# A nanobody against the Rho-binding antiterminator of Catenovulum maritimum

The surface this nanobody covers on the Rho-binding antiterminator combines β-strands, nearby loops and a stretch of helix, with hydrophobic and polar side chains lying side by side. All structures here are computed, as is every judgment of whether a mutation strengthens, weakens or preserves binding; nothing is measured.

Target sequence: MHDYFEIICMRLSHVTVTLDDGKQHSGIAQNIVKLDNNEHLVLLENNKILNIPLNKTETLEANNNPIPKHNFKVIFN

Starting nanobody: QVQLVESGGGLVQPGGSLRLSCAASRSLSSFDYVGWYRQAPGKERESVASHVRGYPPAYADSVKGRFTISRDNAKNTVYLQMNSLKPEDTAVYYCTTKSKYERRASWGQGTQVTVSS

Numbering runs sequentially along each chain, rather than by an antibody scheme. Each trial mutates the incumbent, the best design so far, and is compared with it. Mutations always refer to the binder.

## CDR1 and CDR2 along the strands

What is the verdict on Y33F? It is predicted to be detrimental. The binder's Tyr33, in CDR1, rests against the target's Gln30 and Asn31. Removing its hydroxyl may make the ring a poorer neighbor for these amides, though the variant has no reliable pose to confirm this.

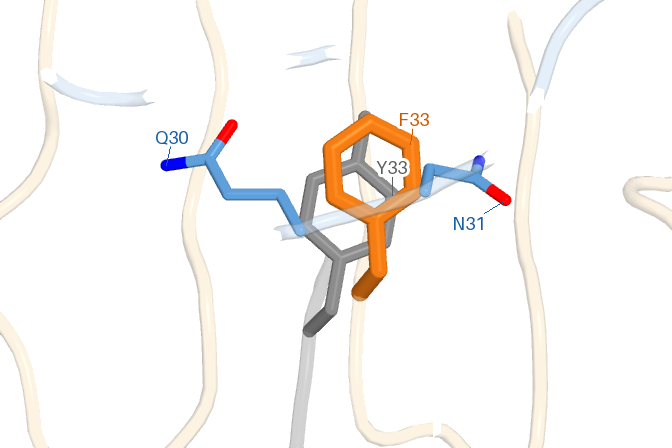
Y33F beside the target's Gln30 and Asn31, with the old side chain gray, the new one orange and target residues blue. Dashes in these pictures mark polar contacts in a single prediction; only those that persist from model to model count as bonds in the text.

Following P57D, how does the binder compare with the incumbent? It is predicted to bind worse. Pro57 in CDR2 has no stable contact with the target, and the aspartate variant cannot be placed with confidence, so contacts leave the loss unexplained.

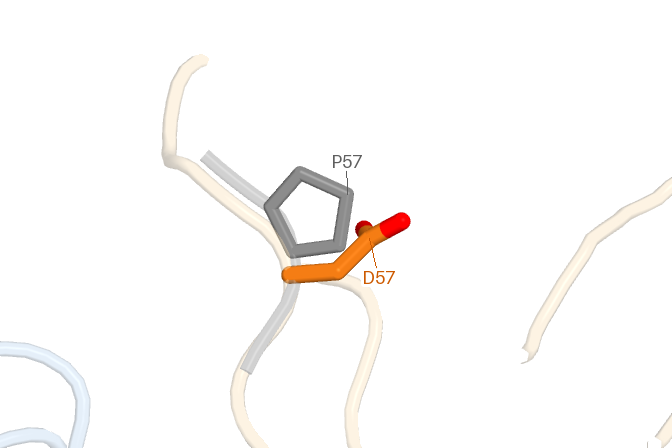
P57D, with no target residue near enough to be drawn.

## CDR3 and its partners on the helical side

What would you expect Y55Q, Y59L and R103K together to do to binding? Probably weaken it, according to the model. In CDR2, Tyr55 lies against the target's Ile28, while Tyr59 grazes Asn47 and Ile49. In CDR3, Arg103 forms salt bridges with the target's Asp3 and Glu6. Lysine keeps the charge but not arginine's broad hydrogen-bonding group, and both aromatic rings are lost. The pose is uncertain, and no mutation can be singled out.

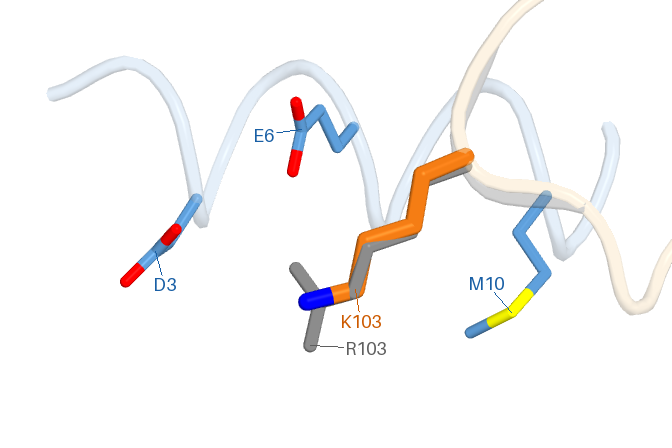
R103K with the target's Asp3, Glu6 and Met10.

Does combining Y33F, K100Y and R104E hurt binding? No, it is predicted to help greatly, and this design becomes the incumbent. The pose shifts. Where Lys100 only brushed the target's Met10, Tyr100 packs against Arg11, Ile67 and His70 and hydrogen-bonds to His70. Phe33 now meets the target's Leu12 and Gln30. Glu104 has no stable contact, giving up the arginine's salt bridges to Glu6 and Glu39.

In the framework, the binder's Tyr37 leaves the target's Val33 to hydrogen-bond with Gln30 and Asn31, and the binder's Glu44 escapes the like charge of the target's Asp36. The binder's Asp32 loses its packing on Leu12. The new aromatic contacts and reduced repulsion plausibly contribute, but the credit belongs to the combination, especially as Y33F alone was unfavorable.

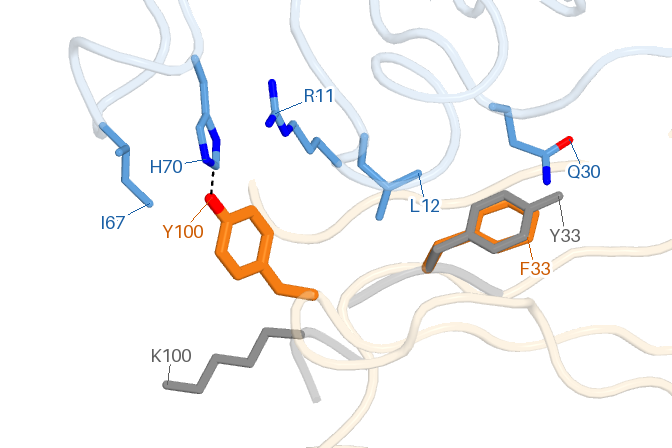
K100Y and Y33F with the target's Arg11, Leu12, Gln30, Ile67 and His70.

What is the verdict on D32S, A58S and Y100L? They are predicted to be highly detrimental, with no dependable pose. The binder's Asp32 only skims the target's Leu12, but Ala58 nestles against Leu44, Asn47 and Lys48, where serine would add polarity. Leucine at 100 cannot reproduce tyrosine's hydrogen bond to His70. Either change could matter, but their effects are not separated.

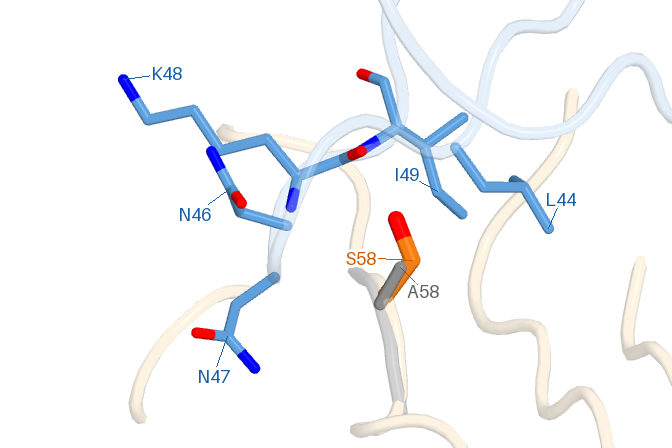
A58S with the target's Leu44, Asn46, Asn47, Lys48 and Ile49.

## Around the target's Leu44 and Asn47

Following F33L, S50Y and E102I, how does the binder compare with the incumbent? It is predicted to bind far worse. Leu33 retains the target's Leu12 and Gln30 as partners. Tyr50 in CDR2 extends serine's contact with Leu44 to Gln30 and Ile49, while Ile102 loses glutamate's faint touch on Met10.

The binder's Lys98 gains hydrogen bonds to the target backbone at Cys9 and Gln30. However, its Tyr37 loses packing on Gln30 and the bond to Asn31, and its Glu44 leaves the target's Lys34. The bulky Tyr50 may disturb the fit, although it is not tested alone.

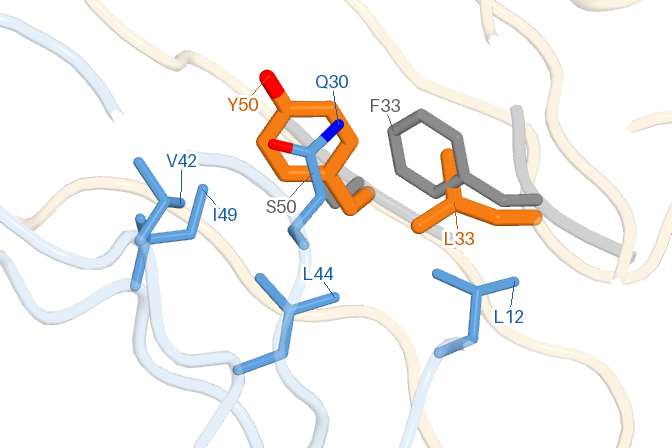
S50Y and F33L with the target's Leu12, Gln30, Val42, Leu44 and Ile49.

What would you expect P57D to do to binding in the present incumbent? Probably strengthen it, the model says, and the mutation is carried forward. Proline and aspartate both hydrogen-bond through their backbone to the target's Asn47, so no new contact explains the gain. Releasing proline's constraint might let CDR2 settle in the shifted pose. The same mutation was unfavorable in the starting design, so its value depends on context.

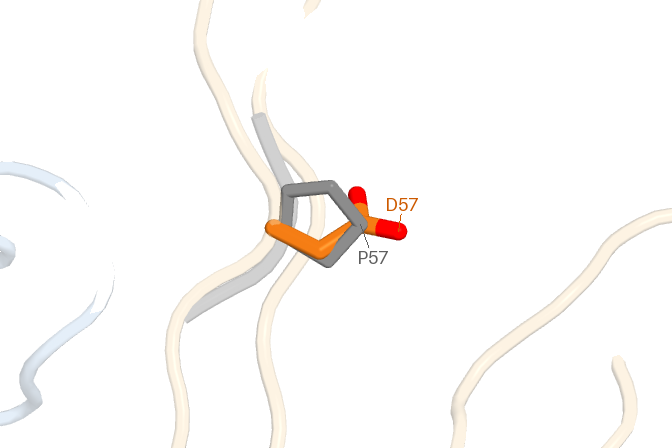
P57D in close-up, with no target residue within drawing range.

Does S50N hurt binding? Yes, it is predicted to hurt badly, and no convincing pose emerges. The binder's Ser50 sits against the target's Leu44. Asparagine is larger and brings a polar amide to that hydrophobic side chain, suggesting that room here is limited.

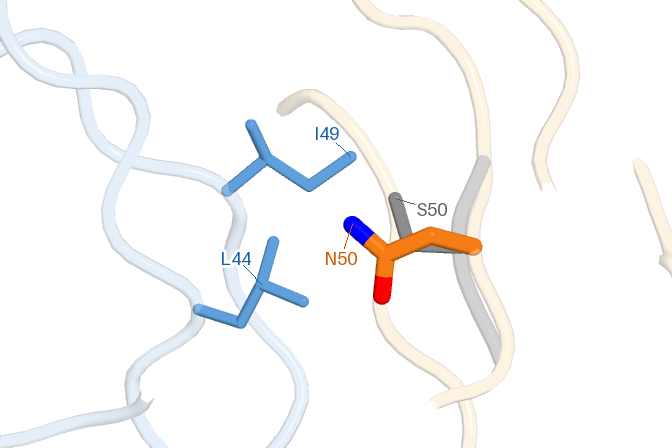
S50N with the target's Leu44 and Ile49.

What is the verdict on F33Y, A58N and E102D? The prediction is strongly detrimental, with the pose unresolved. Tyrosine returns a hydroxyl to the ring beside the target's Leu12 and Gln30, and aspartate shortens a side chain that scarcely reaches Met10. Asparagine may crowd the space Ala58 occupies against Leu44, Asn47 and Lys48, but the blame cannot be divided.

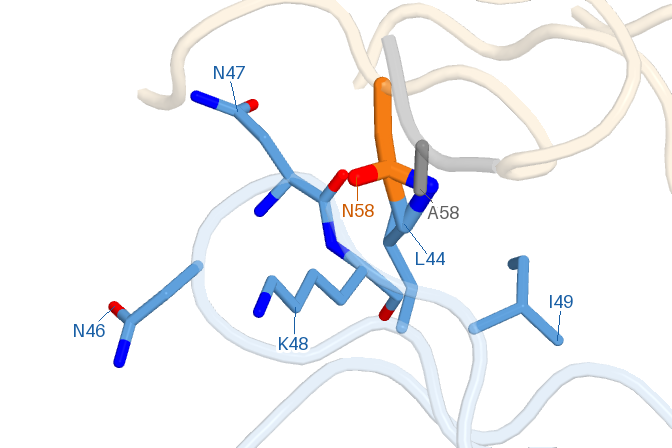
A58N with the target's Leu44, Asn46, Asn47, Lys48 and Ile49.

## CDR2 from the target's Ile28 to Ile49

Following V52I, how does the binder compare with the incumbent? It is predicted to bind comparably, so Val52 stays. Valine packs against the target's Ile28, and isoleucine keeps that contact while also reaching Leu44. The site seems to accept a little more hydrophobic bulk without rewarding it.

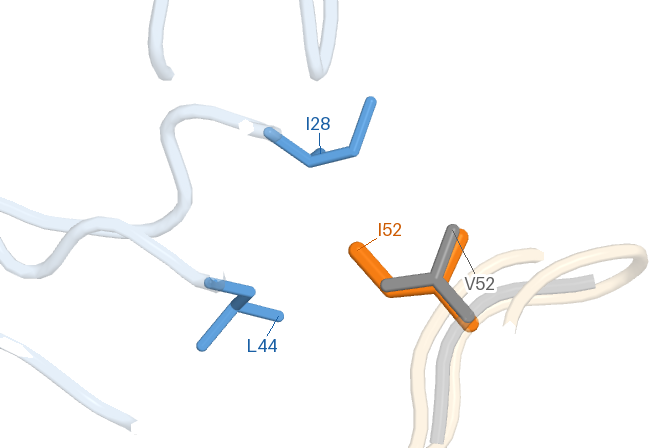
V52I with the target's Ile28 and Leu44.

What would you expect R53E to do to binding? The computation says it probably weakens it a great deal. Neither arginine nor glutamate at this CDR2 position holds a stable contact with the target, so contacts offer no explanation. The charge reversal might affect loop shape or longer-range electrostatics.

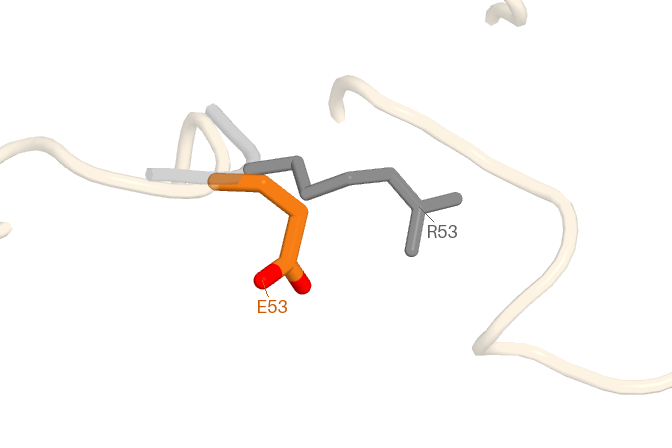
R53E, with no target residue close enough to appear.

Do Y55W, D57L and Y59A together hurt binding? Yes, severely, in the prediction. In the incumbent, Tyr55 rests on the target's Ile28, Asp57 bonds through its backbone to Asn47, and Tyr59 makes backbone-to-backbone hydrogen bonds with Asn47 and Ile49. None of the replacements keeps a stable contact. This stretch of CDR2 appears to disengage, though the responsible mutation is unknown.

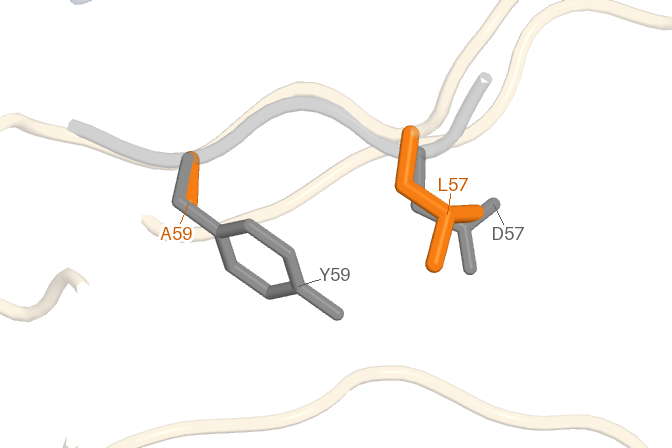
Y59A and D57L, with no target residue near enough to be shown.

What is the verdict on Y59S? It is predicted to be very detrimental, and the pose is uncertain. Serine could in principle make the same backbone bonds to the target's Asn47 and Ile49. The loss therefore suggests that the tyrosine ring matters, perhaps by holding the binder's backbone in position.

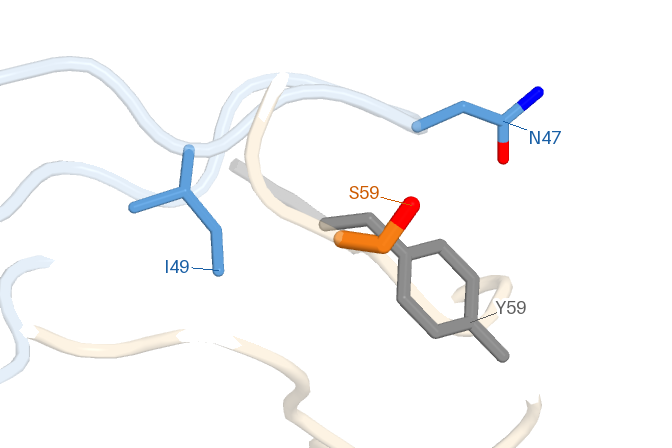
Y59S with the target's Asn47 and Ile49.

## Facing the target's Leu12, Ile28 and neighboring strands

Following F33D, how does the binder compare with the incumbent? It is predicted to bind much worse, with no trustworthy pose. The binder's Phe33 covers the target's Leu12 and Gln30. Aspartate removes the ring and offers a charge to a leucine, which probably suits this patch poorly.

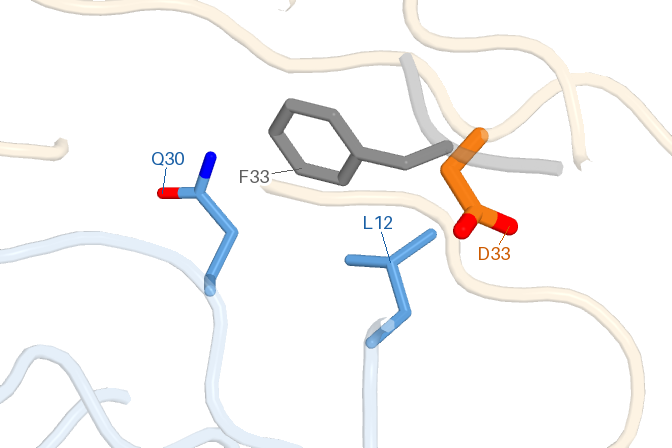
F33D with the target's Leu12 and Gln30.

What would you expect V52E to do to binding? Probably weaken it sharply, as modelled. Val52 lies against the target's Ile28, whereas Glu52 hydrogen-bonds to His70 in a different pose. A carboxylate is costly to bury against isoleucine, which may explain the rearrangement, and the new bond does not appear to compensate.

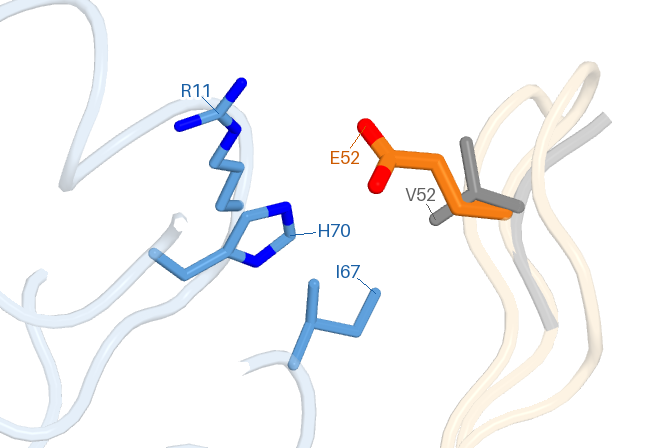
V52E with the target's Arg11, Ile67 and His70.

Does Y59P hurt binding? Yes, the predicted loss is large, and the binder cannot be placed reliably. Proline lacks the amide hydrogen needed to donate a backbone bond, which could disrupt pairing with the target's Asn47 and Ile49. Since serine also fares badly, losing the ring may be the shared problem.

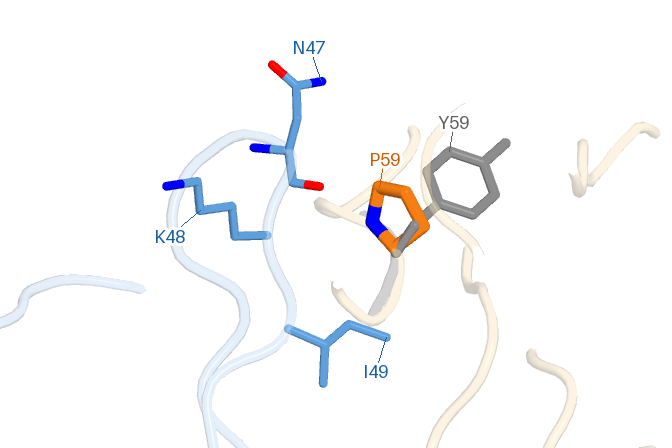
Y59P with the target's Asn47, Lys48 and Ile49.

What is the verdict on D32S, F33Y and S50M? They are predicted to be heavily detrimental, with the pose in doubt. The first two alter the binder's light touch on the target's Leu12 and its ring contact with Leu12 and Gln30. Methionine suits Leu44 chemically but is much longer than Ser50. Crowding would fit the tyrosine and asparagine results there, though this trial does not isolate it.

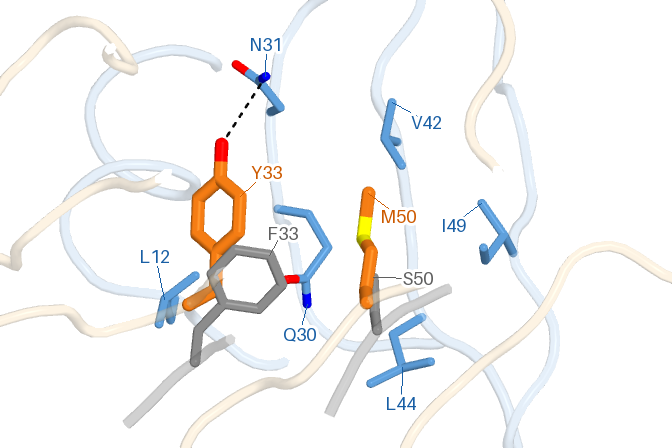
F33Y and S50M with the target's Leu12, Gln30, Asn31, Val42, Leu44 and Ile49.

## The whole interface

The best design carries Y33F, K100Y and R104E, followed by P57D. It is predicted to bind far better than the starting nanobody, with moderate confidence in the modelled interface.

Final nanobody: QVQLVESGGGLVQPGGSLRLSCAASRSLSSFDFVGWYRQAPGKERESVASHVRGYPDAYADSVKGRFTISRDNAKNTVYLQMNSLKPEDTAVYYCTTKSYYEREASWGQGTQVTVSS

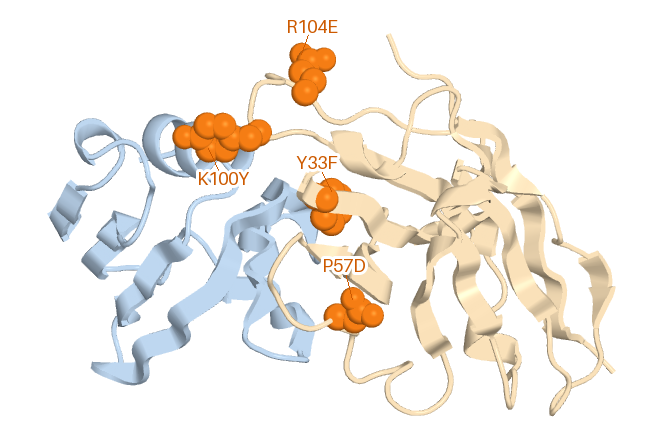
The final complex, with the target pale blue, the binder pale orange and side chains that differ from the start as orange spheres.

The predictions favor aromatic side chains at several binder positions: Phe33 against the target's Leu12 and Gln30, Tyr100 against Arg11, Ile67 and His70, and Tyr59 where the backbone pairs with Asn47 and Ile49. Phe33 and Tyr100 earn their places as part of a combination. The binder's Tyr37 supports them by hydrogen-bonding to the target's Gln30 and Asn31, as does its Lys98 by packing on Met10 and Leu12.

In CDR2, the models favor small residues, Ser50 and Ala58, beside the target's Leu44. They favor valine or isoleucine at 52 against Ile28, where Tyr55 also rests, and aspartate over proline at 57 once the pose has shifted. They argue against acidic side chains at 33 and 52, reversing the charge of Arg53, enlarging position 50 and giving up the ring at 59.